# Tuning a minibinder against a ComFB family protein

The surface this minibinder covers is mostly helical, with a patch of nonpolar side chains bordered by acidic and basic ones. It belongs to a late competence development ComFB family protein from Gammaproteobacteria.

Target sequence: MALQEEFHNYYEHLVVDYIFDKYQRDPTLTEYLPDIACVALNHLPPRYIHYDIDMAYYLSPNERVEMESKVKKAVDDAVLFVRVRRSKEKAAEL

Starting binder, 93 residues: GLFQELLDLGQEALYQLEEKGNPEKAFEIIKESKKIIEKAKPGGTTHYRVFAMLFLKYFKWIEDSNDPEERVMFMRDLLRSQIRFMKQALAAQ

Predicted complex (target, then binder):
């Protein structure tokens, strides 16, 4: 089995879940949600896990809170970054 | 390849939605994209896996919506995201 198929960055799941929970209904962002996720992931340390592993098995309560806090900050900052970029693109079209 | 196929499907679905005014046909094409994404999911890059997860969450949201105008709006936004992502993915190759 290819290594790429057995491992992924656990922050991918946390980022996608947070984006969907907080930003799913914002029509100004929907087109850009993959971009937001990628920007956020570039500011998070990699945390690679096997596809079949339940991350709750390996996380202490403090680690879970810390990871969720990092995800919140990274995604919220990424949204601001994408909003600024989109605003500049619209201004240039005028 | 996979990215070109998904780009073509996204463009065809958006054409059906916006130019032909046929949201039912557009949704059928979106379902074709869903099948391809589900089949290819484990073999993708990090960027593709994120896109695939978001696509599937929004697909379910469209499927569950009871407001026809809201469904059309969500389909349009999803399709623009698909087209944008696939163009970027092809350009990176």
């Amino acid at each position: 089995m290819a290594l790429q198929e057995e491992f992924h960055n656990y922050y991918e799941h946390l980022v996608v879940d947070y984006i969907f929970d907080k930003y799913q209904r914002d029509p100004t962002l929907t087109e850009y949600l993959p971009d937001i996720a990628c920007v956020a992931l570039n500011h998070l340390p990699p945390r690679y896990i096997h596809y079949d592993i339940d991350m709750a098995y390996y996380l202490s309560p403090n680690e879970r809170v810390e990871m969720e806090s990092k995800v919140k900050k990274a995604v919220d900052d990424a949204v601001l970054f994408v909003r600024v970029r989109r605003s500049k693109e619209k201004a240039a079209e005028l | 390849g996979l990215f070109q196929e998904l780009l073509d499907l996204g463009q065809e679905a958006l054409y059906q939605l916006e130019e032909k005014g046929n949201p039912e046909k557009a949704f059928e094409i979106i379902k074709e994209s869903k099948k391809i994404i589900e089949k290819a999911k484990p073999g993708g890059t990090t960027h593709y896996r994120v896109f695939a997860m978001l696509f599937l969450k929004y697909f379910k949201w469209i499927e569950d919506s009871n407001d026809p105008e809201e469904r059309v709006m969500f389909m349009r936004d999803l399709l623009r995201s698909q087209i944008r992502f696939m163009k970027q993915a092809l350009a990176a190759q």

The binder meets the target with its third and fourth helices. Helix 3 lies across the target's nonpolar Val16, Phe20, Leu33 and Pro34 and forms salt bridges with Glu12 and Asp17. Helix 4 runs past target Arg25 and the stretch from Thr30 to Asp35.

All structures here are predicted, and every change in binding is a computer model's assessment rather than a measurement. Each round makes one mutation in the working design, the best variant so far, and compares the two.

## Round 1: p.Trp61Tyr

Replacing tryptophan with tyrosine in helix 3 leaves predicted binding about the same. The tryptophan rests against target Gln24 and Arg25. Tyrosine keeps both contacts, reaches Phe20 and hydrogen bonds to Arg25, yet these additions bring no clear advantage. Trp61 stays.

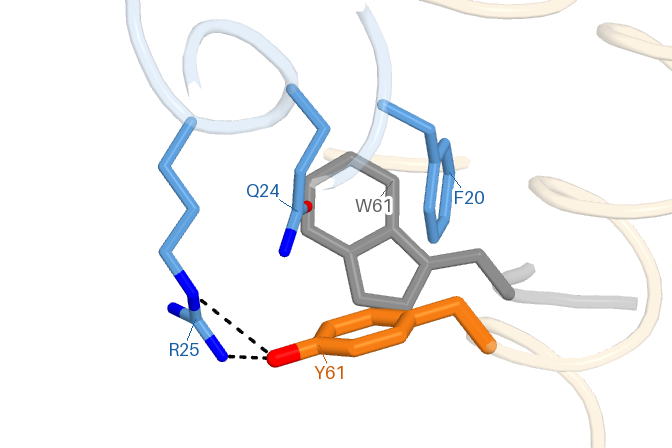
p.Trp61Tyr, with the old side chain in gray, the new one in orange, and target Phe20, Gln24 and Arg25 in blue. Here and below, any dashes link polar atoms that lie close in one sampled model; the description keeps to bonds found in a majority of the models.

## Round 2: p.Ser81Asp

Aspartate in place of serine in helix 4 gives a predicted loss. Serine sits against target Glu31 and hydrogen bonds to its backbone, whereas the variant cannot be placed reliably on the target. A negative charge beside a glutamate is a plausible cause, and the mutation is dropped.

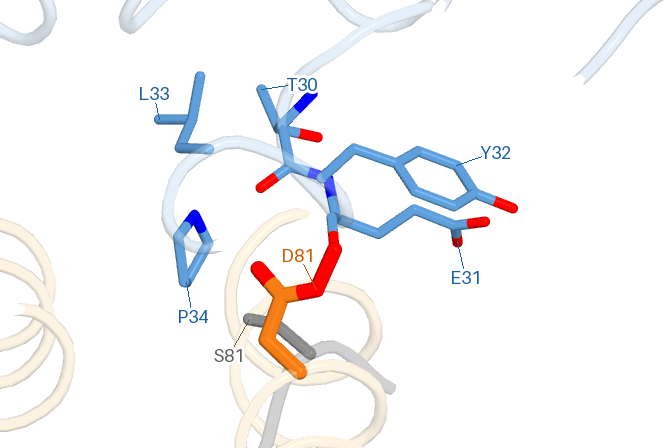
p.Ser81Asp beside the target stretch from Thr30 to Pro34.

## Round 3: p.Gly44His

Putting histidine at this glycine, in the loop before helix 3, makes no appreciable difference to the score. Neither residue holds a consistent contact with the target, so the added ring appears to have no partner. The working design is unchanged.

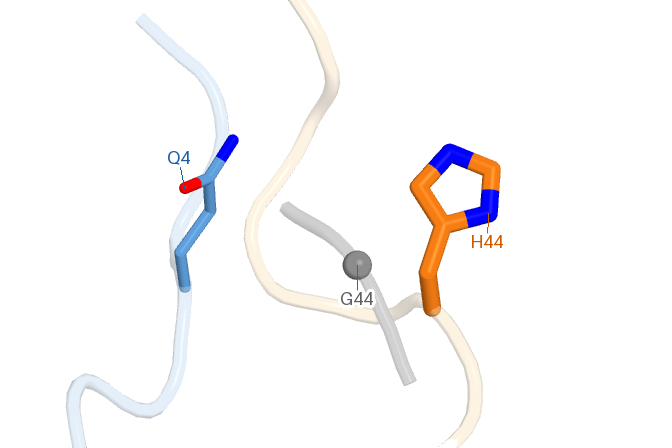
p.Gly44His, shown with target Gln4.

## Round 4: p.Gly43Ser

Changing the neighboring loop glycine to serine is also neutral by the score. Gly43 only grazes target Glu5, and serine finds no lasting contact, so little is at stake either way. Glycine is kept.

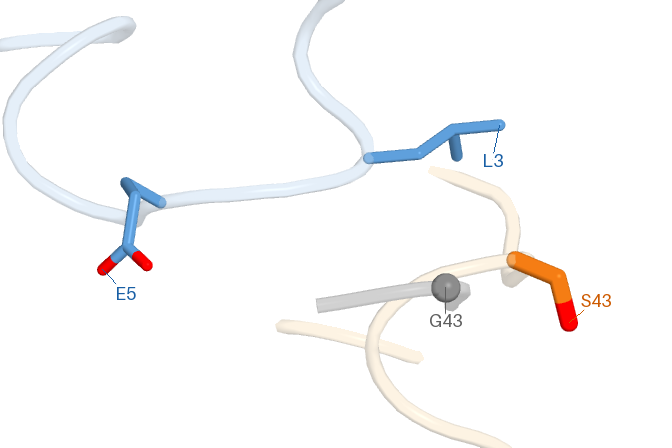
p.Gly43Ser, shown with target Leu3 and Glu5.

## Round 5: p.Ser81Met

Methionine at position 81 of helix 4 produces a large predicted gain. It gives up serine's hydrogen bond to the backbone of target Glu31, but still lies against that residue and now reaches Pro34. Elsewhere, binder Phe51 also settles against Pro34, while binder Arg80 loses touch with Glu31.

A proline ring offers a nonpolar face, and covering it with a flexible, hydrophobic side chain seems to be worth more than the lost hydrogen bond. Met81 enters the working design.

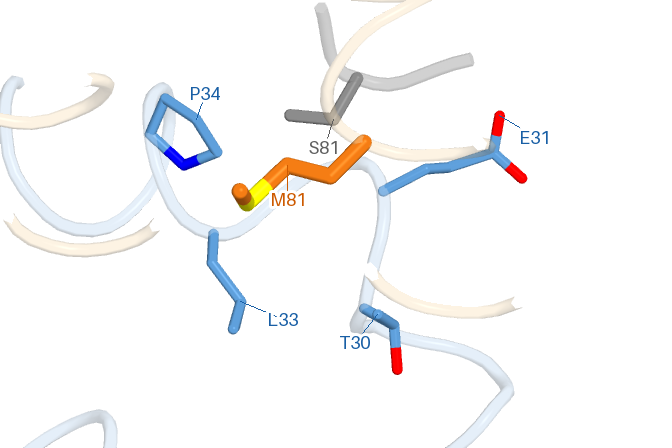
p.Ser81Met among target Thr30, Glu31, Leu33 and Pro34.

## Round 6: p.Tyr58Met

With methionine replacing this helix 3 tyrosine, the variant scores level with the working design. Tyrosine contacts target Phe20 and Leu33 and hydrogen bonds to the backbone of Gln24. Methionine merely brushes Phe20 and Thr30, and binder Arg84 comes near the similarly charged target Arg85. The contacts do not explain why this costs so little. Tyr58 remains.

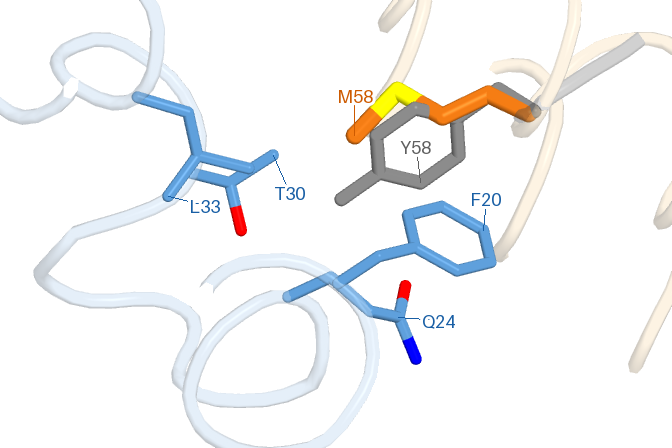
p.Tyr58Met with target Phe20, Gln24, Thr30 and Leu33.

## Round 7: p.Asp77Leu

Exchanging aspartate for leucine in helix 4 causes a large predicted loss. The aspartate lies against target Thr30, but with leucine the model finds no dependable arrangement of the complex. The bulkier side chain may not fit where the helix approaches the target, and it is not carried forward.

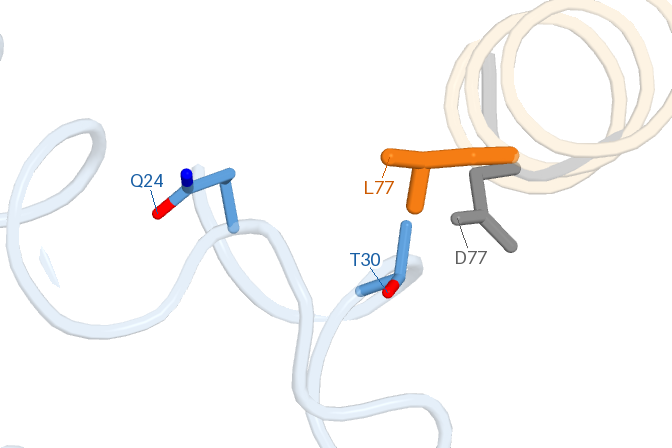
p.Asp77Leu laid onto the working design's pose, with target Gln24 and Thr30.

## Round 8: p.Met81Asn

Asparagine at position 81 is far inferior to methionine by the score. Methionine contacts target Glu31 and Pro34, while the asparagine variant has no trustworthy binding geometry. Asparagine is uncharged, so repulsion alone cannot account for the behavior of this position. Serine, aspartate and asparagine probably all lack the nonpolar reach to cover Pro34. Met81 stays.

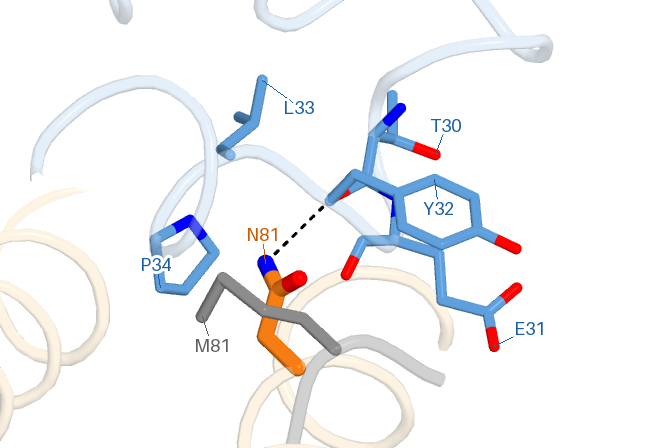
p.Met81Asn alongside target residues Thr30 through Pro34.

## Round 9: p.Lys57His

A large predicted loss follows when histidine replaces this helix 3 lysine. Lysine stretches along target Val16, Asp17 and Phe20 and forms a salt bridge with Asp17. Histidine retains only Phe20, and binder Phe51 loses its contact with target Pro34. Being shorter and mostly uncharged, histidine probably cannot stand in for either lysine's long carbon chain or its positive tip. The working design keeps Lys57.

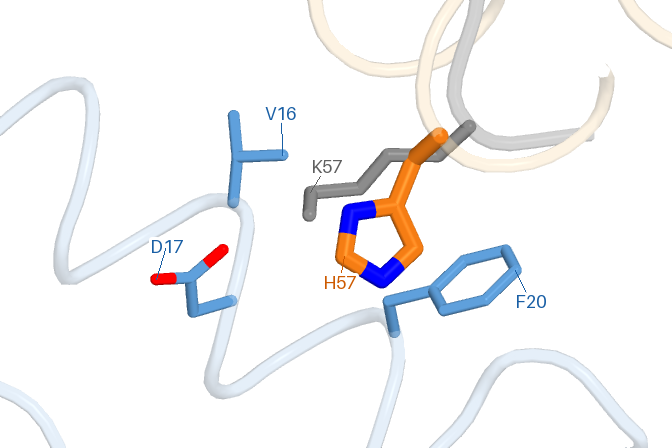
p.Lys57His facing target Val16, Asp17 and Phe20.

## Round 10: p.Arg84Lys

Swapping arginine for lysine in helix 4 leaves the score essentially unmoved. Both lean on target Glu31 and Tyr32, but only arginine forms a salt bridge with Asp35. That bridge therefore appears dispensable, at least while a long, positive side chain remains. Arg84 is retained.

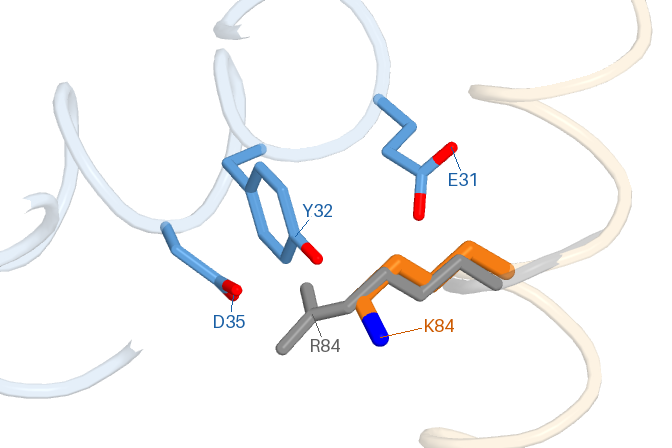
p.Arg84Lys with target Glu31, Tyr32 and Asp35.

## Round 11: p.Asp77Ala

Trimming the helix 4 aspartate to alanine yields a predicted gain. Alanine keeps the contact with target Thr30, and the changes appear around it. Binder Tyr58 now presses on target Gln24, and binder Glu70 recovers the salt bridge to target Arg25 seen in the starting design, while binder Trp61 loses contact with that arginine.

Read alongside leucine, the result suggests that small size matters here, since removing the charge is not enough by itself. Ala77 joins Met81 in the working design.

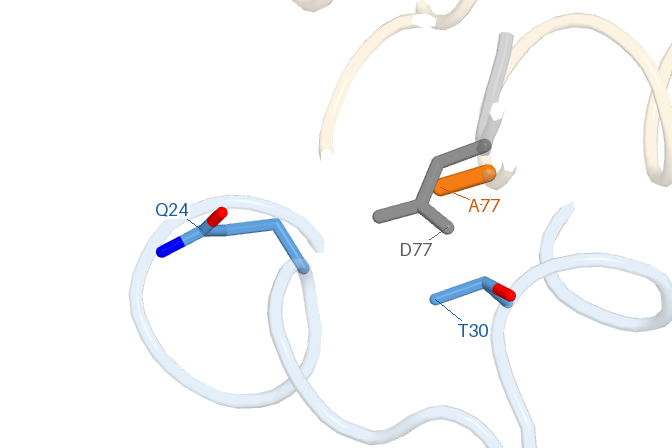
p.Asp77Ala near target Gln24 and Thr30.

## Round 12: p.Trp61Ala

Alanine in place of the helix 3 tryptophan is superior by the score. In the working design, tryptophan contacts target Phe20 and Gln24. Alanine hardly reaches Phe20, but binder Phe74 now meets Gln24. One reading is that a large ring at position 61, whether tryptophan or tyrosine, keeps helix 4 from settling against the target. Ala61 is carried forward.

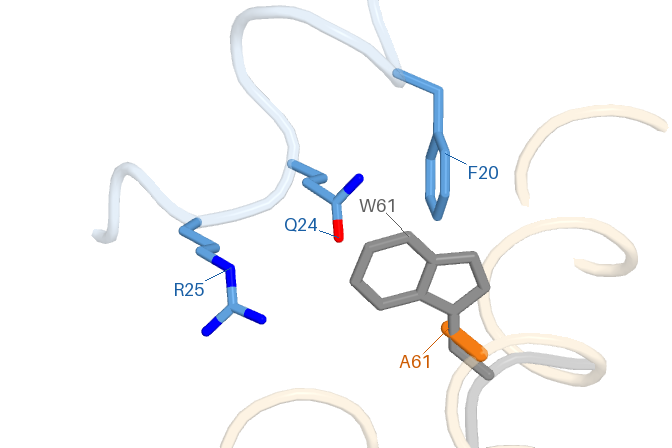
p.Trp61Ala with target Phe20, Gln24 and Arg25.

## Round 13: p.Ala61Val

Enlarging the new alanine to valine brings neither a predicted gain nor a loss. Valine turns a glancing touch on target Phe20 into a fuller contact, to no evident benefit. The position seems to accept either compact side chain, and Ala61 stays.

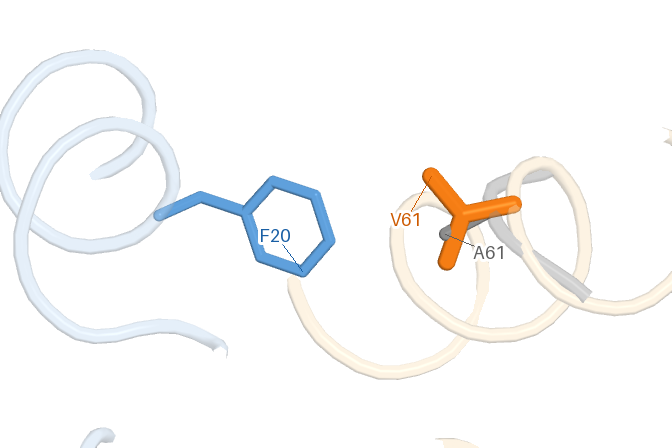
p.Ala61Val next to target Phe20.

## Round 14: p.Phe51Ile

Isoleucine at this helix 3 phenylalanine is far inferior by the score. Both residues touch target Pro34, but with isoleucine the binder shifts on the target. Binder His47 loses its contact with Pro34 and its hydrogen bond to target Asp35, and binder Phe85 also leaves Pro34. The flat aromatic ring may support this whole cluster in a way that a branched side chain cannot. Phe51 is kept.

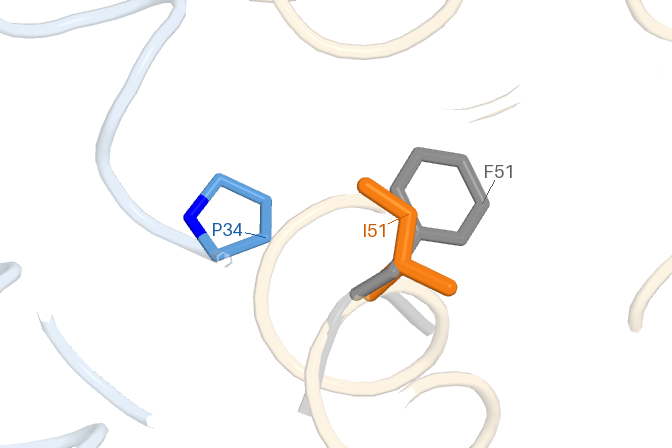
p.Phe51Ile beside target Pro34.

## Round 15: p.Glu70Leu

Turning this helix 4 glutamate into leucine leads to a large predicted loss. Glutamate forms a salt bridge with target Arg25, and the leucine variant's placement on the target is uncertain. Leucine offers the arginine no opposite charge, which suggests that the pair helps anchor this end of the helix. Glu70 remains.

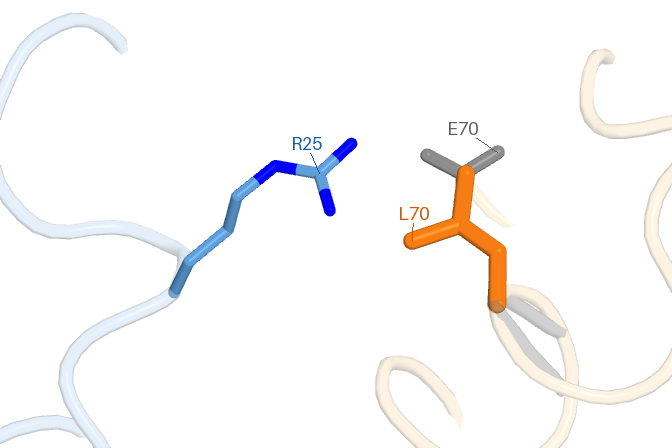
p.Glu70Leu laid onto the working design's pose, with target Arg25.

## Round 16: p.Pro42His

The score holds steady when histidine replaces proline in the loop before helix 3. Proline rests on target Glu5, whereas histidine has no persistent partner, so that contact probably contributes little. The working design keeps Pro42.

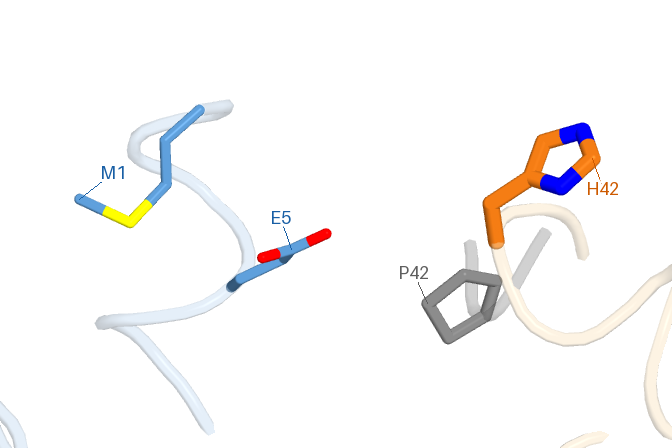
p.Pro42His, shown with target Met1 and Glu5.

## Round 17: p.Gly44Gln

Glutamine at loop position 44 ranks about even with glycine. The glycine by now skims target Gln4, and glutamine makes no stable contact. As with histidine here, a longer side chain seems to find nothing to hold, and Gly44 stays.

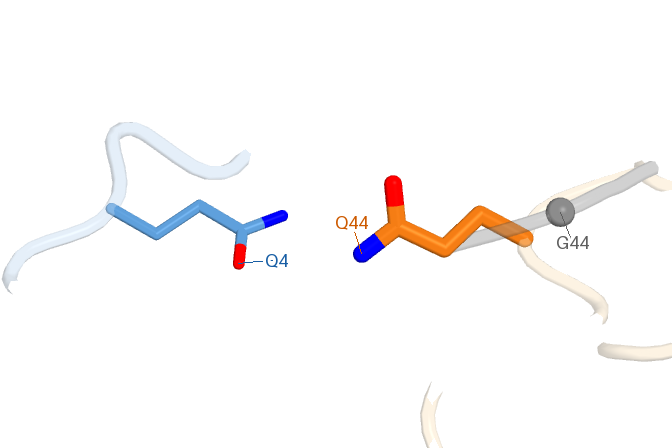
p.Gly44Gln, shown with target Gln4.

## The final design: p.Trp61Ala + p.Asp77Ala + p.Ser81Met

The best variant in the series is the working design from round 12. It is far superior to the starting design by the score, and its interface is predicted with confidence.

Final sequence: GLFQELLDLGQEALYQLEEKGNPEKAFEIIKESKKIIEKAKPGGTTHYRVFAMLFLKYFKAIEDSNDPEERVMFMRALLRMQIRFMKQALAAQ

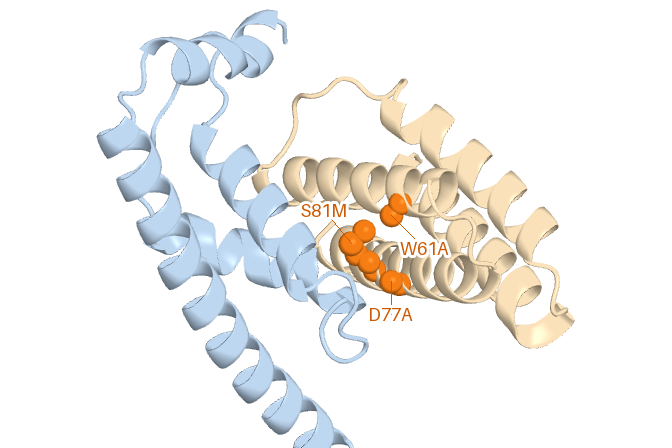
The final complex, with the target in pale blue, the binder in pale orange, and binder Ala61, Ala77 and Met81 as orange spheres.

## What this target wants from a binder

The predictions favor nonpolar cover for target Pro34, which binder His47, Val50, Phe51, Leu54, Met81 and Phe85 surround. Only two of these positions are varied, and both are selective. Position 51 prefers an aromatic ring to isoleucine, and position 81 prefers methionine to short polar or acidic side chains.

They also favor a long, positive lysine at binder position 57, opposite target Asp17, and a negative glutamate at 70, opposite target Arg25. The bridge from binder Arg84 to target Asp35 appears less important. Binder Thr46, Arg49 and Met53 engage target Glu12, although no mutation tests their worth.

Near target Gln24 and Thr30, the model prefers compact side chains: alanine or valine at binder position 61, and alanine at 77. Position 58 tolerates methionine, and the mutations tried in loop positions 42 to 44 make little difference. For predicted binding, the things to avoid are bulk at 77, large rings at 61, short polar residues at 81, and removal of the ring at 51 or the charges at 57 and 70.